# Varying a nanobody against a GIY-YIG domain-containing protein

A proline, its ring closed back onto its own backbone, stands just after a glycine and a methionine in a loop of the target, a GIY-YIG domain-containing protein. The site around it also takes in strands and helices with both charged and nonpolar side chains.

Target sequence: MPSKVALIWSVYILRCADGTLYTGIAKDVDGRLASHNDGAGAKYTRSRLPVRLVFREEVGDHGAALRREIKIKAMAAGEKRELIATAGMPSNRADIKNLSQ

The binder is a nanobody, a single antibody domain with three variable loops, CDR1 to CDR3.

Starting sequence: EVQLLESGGGLVQPGGSLRLSCAASGFTFSNYNMSWVRQAPGKGPEWVSGIDWYRGRTYYADSVKGRFTISRDNSKNTLYLQMNSLRAEDTAVYYCARTRLFAGRWNVDYRGQGTLVTVSS

In silico complex, binder last:
Amino acid sequence: MPSKVALIWSVYILRCADGTLYTGIAKDVDGRLASHNDGAGAKYTRSRLPVRLVFREEVGDHGAALRREIKIKAMAAGEKRELIATAGMPSNRADIKNLSQ
Amino acid sequence: EVQLLESGGGLVQPGGSLRLSCAASGFTFSNYNMSWVRQAPGKGPEWVSGIDWYRGRTYYADSVKGRFTISRDNSKNTLYLQMNSLRAEDTAVYYCARTRLFAGRWNVDYRGQGTLVTVSS
Repeated sequence: MPSKVALIWSVYILRCADGTLYTGIAKDVDGRLASHNDGAGAKYTRSRLPVRLVFREEVGDHGAALRREIKIKAMAAGEKRELIATAGMPSNRADIKNLSQ
Repeated sequence: EVQLLESGGGLVQPGGSLRLSCAASGFTFSNYNMSWVRQAPGKGPEWVSGIDWYRGRTYYADSVKGRFTISRDNSKNTLYLQMNSLRAEDTAVYYCARTRLFAGRWNVDYRGQGTLVTVSS
């Protein structure tokens, strides 16, 4: 883990062609999305292509991502929609101390 | 590479209006939340407004609610800030910022060079 701290896992949500949602985790969300749309993703998404990214969140290590994935999968439909809609933005502020350029 | 280029700043009297623009390139603009951040002389950065990538929901700092309007045009890769009823305390360099959600909080990962807005009599 220490030498792997630079590897950041993300949780993501896809909207499938049938309107259903798929939650997964990945280190490279863009690459994983491409794999899904190429038919090399999960069994669930292969029969529901194309898929669109509707949510992504960097979480940290693999264990953190798995725990976050479980929490998201347990959400009621309304909670999940609100999560997607807010994209995790605080209602009136952001942490801008992490400016990088 | 990610580039964010702000424009539209200038000198304006109190009560006046300005519209800021930010031209984005080097990334898929429509997939990112975007924000405006400002930094007044001698002060730390202050988040002003944000707009989400998925549904275009808008968010404002209390200090600007009702006076500023954020918007985006994904077909032009452009973010906007309409600033009305400007006050002296709005004087700052305004930065266009790309944001990402990290660990339940959003972070700015890139910003432009900024555009200066001066509100003075």

Residues are numbered sequentially along each chain, not by an antibody scheme. All structures and effects on binding here are computed estimates, presumably sensible but never measured. Each variant is made from and compared with the working design, the best so far. At first this is the starting nanobody, which cannot be placed reliably on the target.

## W53D/L101W

W53D/L101W is expected to hurt binding. It trades an aromatic ring in CDR2 for a small acid and enlarges a leucine in CDR3. Neither the variant nor the working design has a dependable position on the target, so contacts cannot explain the result.

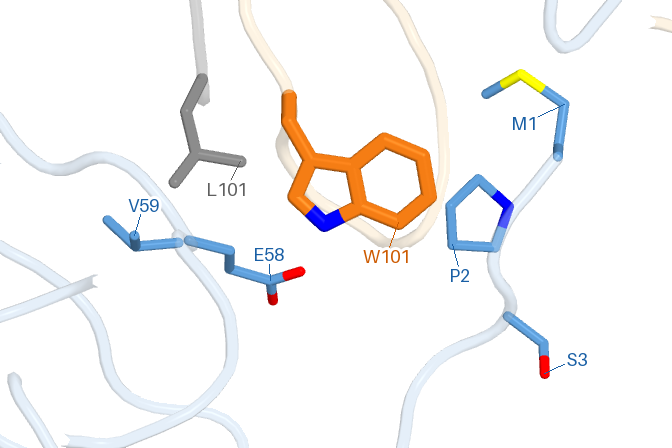
L101W is shown with the old binder laid onto the new pose, the old side chain gray, the new one orange, and target residues Met1, Pro2, Ser3, Glu58 and Val59 blue. These views use one predicted model apiece and draw its polar contacts as dashes; some don't hold up in repeat predictions, and the text doesn't count them.

## R55V/Y59N/L101K

The combination R55V/Y59N/L101K is also expected to hurt. CDR2 loses a positive charge and an aromatic ring, while CDR3 gains a charge in place of a nonpolar side chain. The placement stays uncertain, and no single mutation can be blamed.

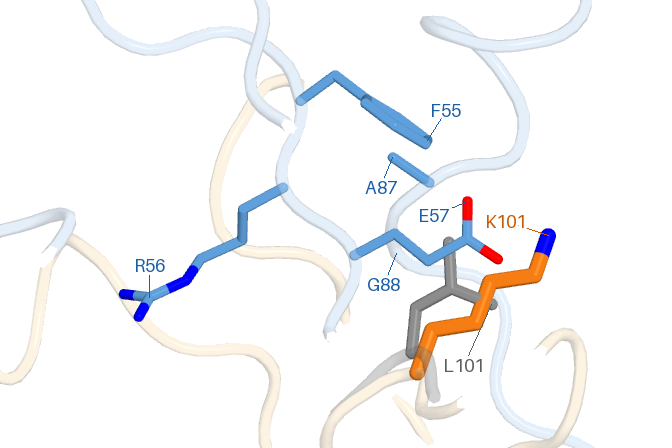
L101K is shown with target residues Phe55, Arg56, Glu57, Ala87 and Gly88.

## V108I

V108I is expected to make little difference. It adds one carbon to a branched, nonpolar CDR3 side chain, and the nanobody still finds no well-defined position. The working design keeps Val108.

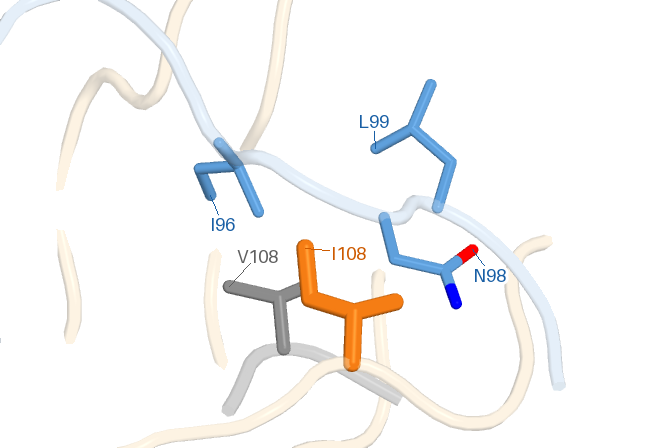
V108I appears beside target residues Ile96, Asn98 and Leu99.

## T99I/R100F/L101K

Together, T99I/R100F/L101K are expected to hurt. They make two CDR3 positions more hydrophobic and in effect move a positive charge one residue along. Without a trustworthy complex the cause remains open, and the starting sequence stays.

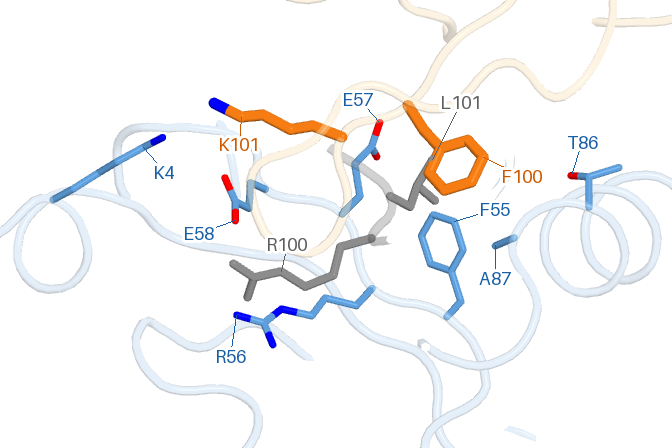
L101K and R100F are drawn with target residues including Phe55, Arg56, Glu57 and Glu58.

## A103R/R105L

With A103R/R105L, binding is expected to stay about the same, although contacts can now be described. Binder Arg103 forms a backbone-to-backbone hydrogen bond with target Glu58 and also bonds to the backbone of target Val59. Binder Leu105 lies against target Asp95 and Lys97. Plausible contacts alone do not make a better design, and neither mutation is carried forward.

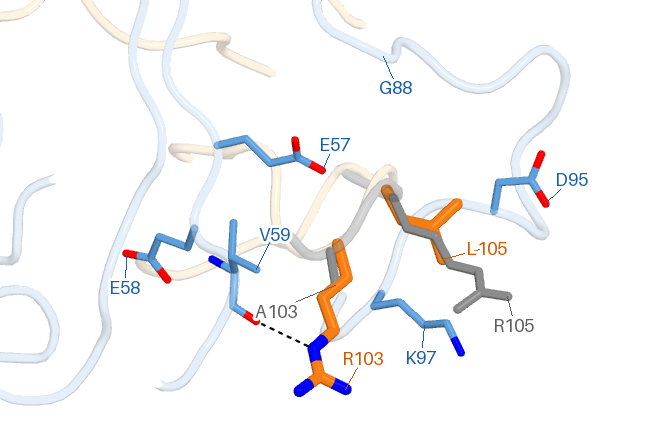
A103R and R105L are shown with target residues including Glu58, Val59, Asp95 and Lys97.

## Y59I

Y59I is expected to help, and it enters the working design. Where the tyrosine version has no reliable placement, binder Ile59 in CDR2 rests against Met89 and Pro90 of the target loop. Both offer nonpolar surface, which plausibly suits a hydrocarbon side chain. Because the mutation comes alone, the gain belongs to it.

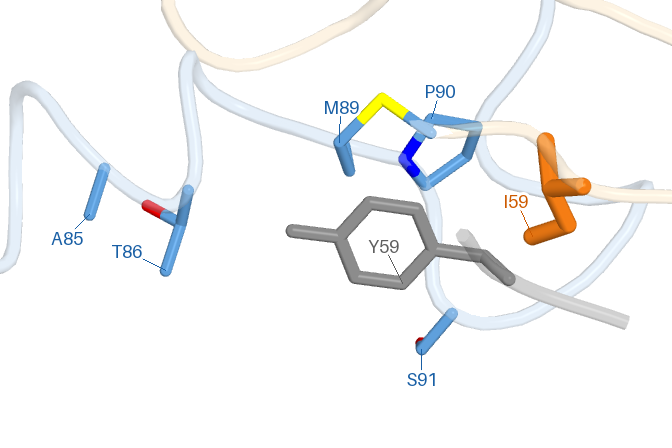
Y59I is drawn with target residues Ala85, Thr86, Met89, Pro90 and Ser91.

## W53F/A103R/D109G

W53F/A103R/D109G is expected to help greatly, and all three mutations are kept. Binder Trp53 lies across the target strand at Leu53, Val54 and Phe55, and the smaller Phe53 keeps those contacts while adding Arg56. Binder Arg103 retains alanine's backbone pairing with target Glu58, and also leans on target Val59 and hydrogen-bonds to its backbone. Binder Gly109 only grazes target Ser100, much as the aspartate grazes Gln101.

The surroundings adjust too. Binder Asn31 gains a backbone hydrogen bond to target Arg56, binder Asn33 meets target Gly88, and binder Trp47 moves from target Leu99 to Pro90. Binder Ile59 and Arg100 lose their packing against target Pro90 and Glu58, respectively. A closer fit along the strand may explain the gain, but the credit cannot be divided among the mutations.

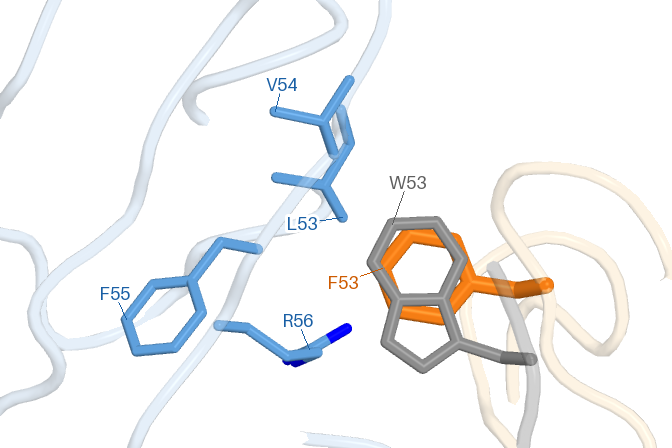
W53F is shown with target residues Leu53, Val54, Phe55 and Arg56.

## G50N

No real change is expected from G50N. Binder Gly50 has no consistent partner, whereas asparagine hydrogen-bonds to the backbone of target Gly88 and touches Pro90. Meanwhile, binder Leu101 loses contact with target Ala87. That loss, or the cost of stripping water from an amide, may offset the new bond. Glycine stays.

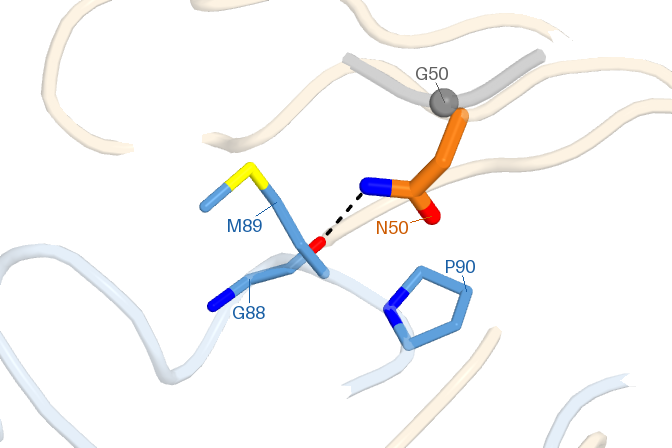
G50N appears beside target residues Gly88, Met89 and Pro90.

## I59W/G104E

The pair I59W/G104E is expected to help and joins the working design. Binder Ile59 by now touches only target Met89, while the broad tryptophan ring covers Gly88 too. Glycine leaves its backbone exposed, giving a flat ring somewhere to lie.

In CDR3, Glu104 preserves the backbone hydrogen bond to target Glu57 and adds packing and a salt bridge with Arg68, on a target helix. Either the wider coverage or the pairing of opposite charges could account for the improvement.

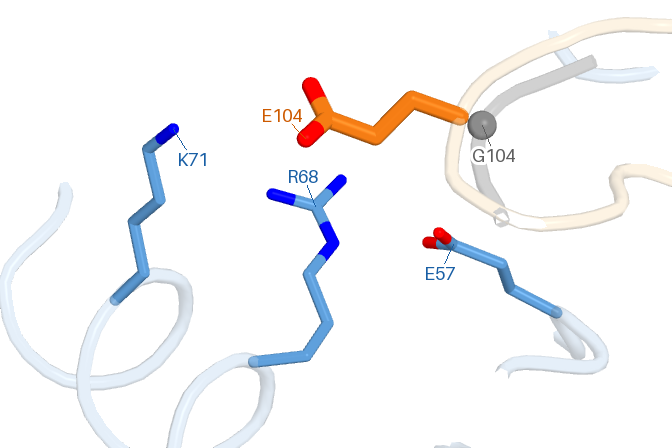
G104E is drawn with target residues Glu57, Arg68 and Lys71.

## W59Y/E104G

W59Y/E104G is expected to hurt. Binder Tyr59 holds on to target Met89 but not Gly88, and binder Gly104 keeps the backbone bond to target Glu57 but has no side chain to reach Arg68. Both recent gains in contact vanish together, so their contributions remain entangled. Trp59 and Glu104 stay in the working design.

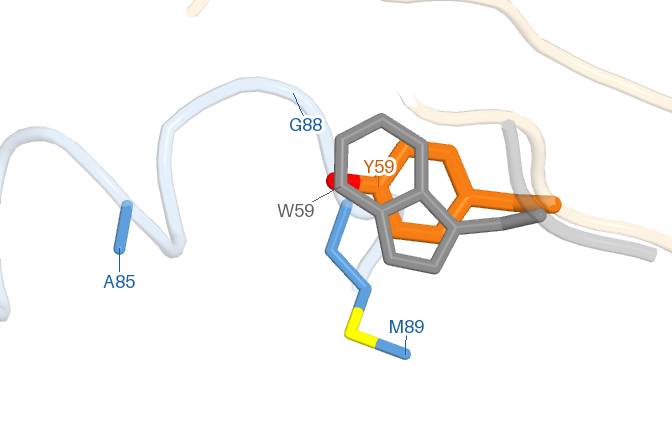
W59Y is shown with target residues Ala85, Gly88 and Met89.

## N33L/R57L

Introducing two leucines, N33L/R57L, is expected to hurt. Binder Asn33 sits against target Gly88, whereas Leu33 merely brushes Ala87. Binder Leu57 makes fuller contact with target Ala85 than the arginine does, and binder Trp47 gains target Met89. The lost fit at Gly88 may outweigh these additions, though neither mutation is tested alone. Both are set aside.

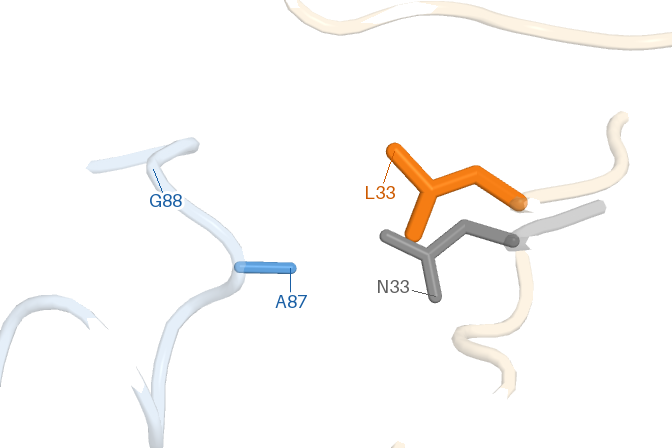
N33L appears with target residues Ala87 and Gly88.

## W106Q

W106Q is expected to hurt. Binder Trp106 in CDR3 spans target Met89, Pro90 and Ile96. Glutamine keeps only Pro90 of these, while adding a hydrogen bond to the backbone of Gly88, and binder Val37 picks up target Ile96. The polar bond seems a poor trade for a large ring covering a hydrophobic patch, and tryptophan remains.

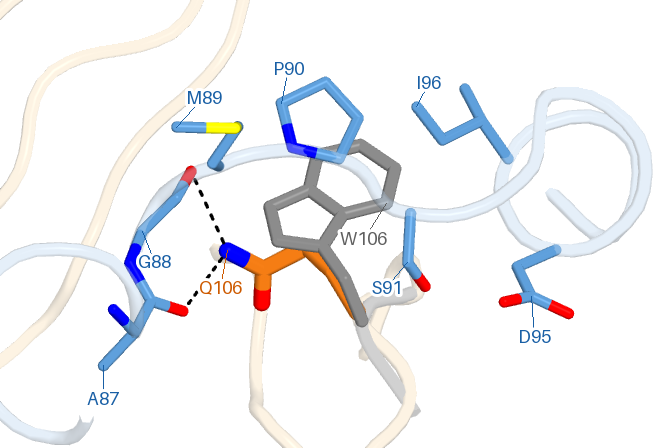
W106Q is drawn with target residues including Gly88, Met89, Pro90 and Ile96.

## F53W/L101W/N107V

F53W/L101W/N107V is expected to hurt badly. In the working design, Phe53 lies along the target strand and Asn107 touches target Asp95. Binder Leu101 fits among target Phe55, Glu57 and Ala87 while pairing its backbone with Glu58. After the mutations, the nanobody can no longer be placed with confidence. Crowding by two larger rings is one possibility, but this rejected variant cannot separate their effect from the valine's.

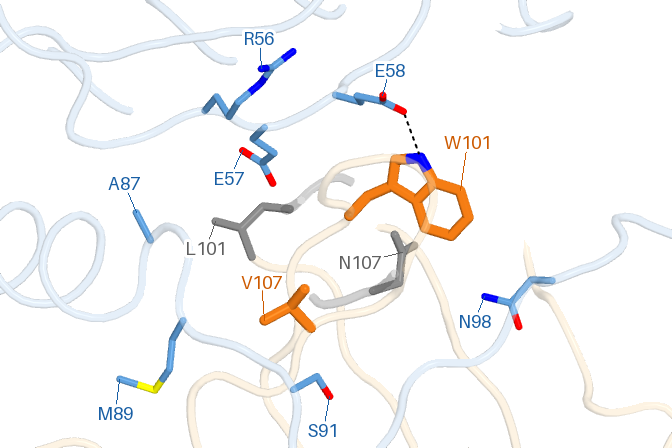
L101W and N107V are shown with target residues including Glu57, Glu58, Ala87 and Asn98.

## Y32M/W59P

Y32M/W59P is expected to be roughly neutral and is not adopted. Binder Tyr32 rests on target Arg56 and hydrogen-bonds to it, whereas methionine hardly reaches it. Binder Pro59 keeps target Met89 but gives up Gly88.

Elsewhere, binder Phe53 and Leu101 lose target Phe55 and Ala87, respectively. In return, binder Thr28 hydrogen-bonds to target Asp30, and binder Thr99 and Trp106 meet target Pro90 and Ala87. These shifts may balance out, and they suggest that tryptophan is not the only workable residue at binder position 59.

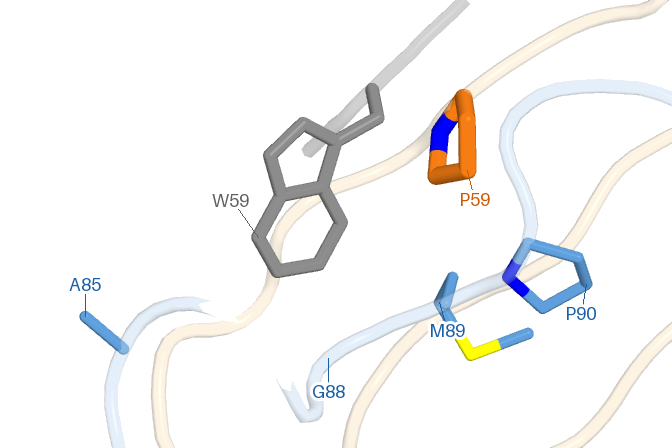
W59P appears with target residues Ala85, Gly88, Met89 and Pro90.

## N107V

On its own, N107V is expected to hurt severely. Binder Asn107 sits against target Asp95, while valine leaves it and only skims Lys97 and Leu99. New packing of binder Arg100 on target Glu58, and of binder Trp106 on target Gly88, does not compensate.

The contacts hardly explain so large an effect. Asparagine may support a CDR3 shape that the branched valine disfavors. The working design keeps Asn107, whose loss could also account for much of the F53W/L101W/N107V result.

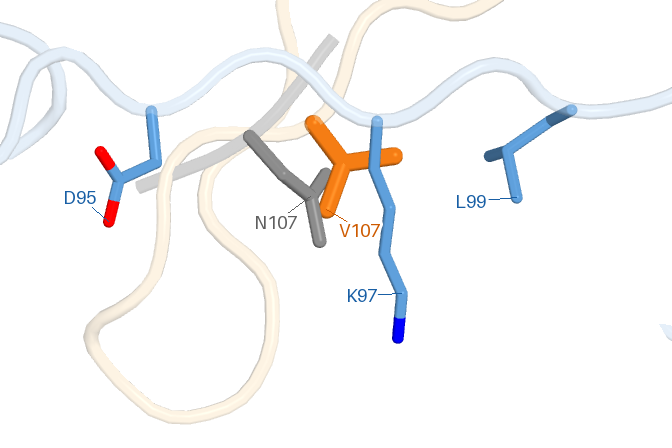
N107V is drawn with target residues Asp95, Lys97 and Leu99.

## E104Q/W106K

E104Q/W106K is expected to hurt a great deal. Binder Gln104 loses the salt bridge to target Arg68 and the backbone bond to Glu57, making only a glancing contact with Ile8. Binder Lys106 finds no lasting partner in place of tryptophan's hydrophobic patch.

The whole nanobody shifts. Binder Leu101 and Arg103 lose their backbone pairing with target Glu58, and binder Asn31 loses its bond to target Arg56. New contacts from binder Thr28, Asn33 and Phe102 do not make up for this. Removing two anchors at once probably unseats CDR3, and neither mutation is kept.

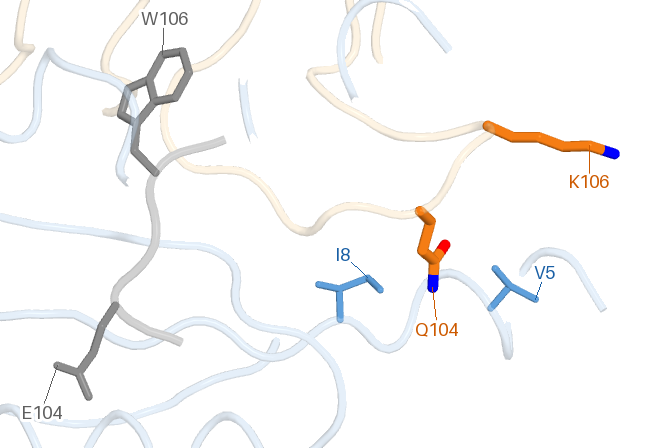
W106K and E104Q are shown with target residues Val5 and Ile8, with the old binder laid onto the new pose.

## The final design: W53F/Y59W/A103R/G104E/D109G

The best design overall is the working design as it stands after I59W/G104E. It is predicted to bind far better than the starting nanobody, and its interface is modelled with confidence.

Final sequence: EVQLLESGGGLVQPGGSLRLSCAASGFTFSNYNMSWVRQAPGKGPEWVSGIDFYRGRTWYADSVKGRFTISRDNSKNTLYLQMNSLRAEDTAVYYCARTRLFRERWNVGYRGQGTLVTVSS

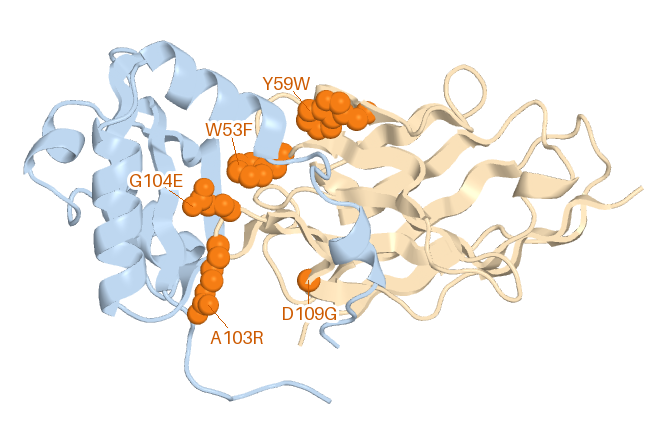
The whole final complex is shown with the target pale blue, the binder pale orange, and the side chains that differ from the start as orange spheres.

## What this target wants from a binder

The predictions favor a binder that follows the target strand from Arg52 to Val59. Binder Phe53 and Tyr54 supply aromatic packing, Leu101 adds a medium-sized nonpolar side chain, and the backbones of Leu101 and Arg103 pair with target Glu58. Complementary charges accompany this fit, with binder Arg100 facing target Glu58 and binder Glu104 facing target Arg68. The support for Phe53, Arg103 and Glu104 comes from combined mutations, so their individual worth is uncertain.

Around target Met89, Pro90 and Ile96, the predictions favor hydrophobic cover: tryptophan at binder position 106, backed by framework Trp47, and a nonpolar residue such as tryptophan or isoleucine at 59. Beside target Asp95, they strongly prefer asparagine to valine at binder position 107.

The changes to avoid are that valine and polar or charged replacements for binder Trp106. Every variant that replaces binder Leu101 or removes the charge of Glu104 is also expected to hurt, though always alongside other mutations. An extra hydrogen bond to the target loop is not, by itself, enough to improve predicted binding.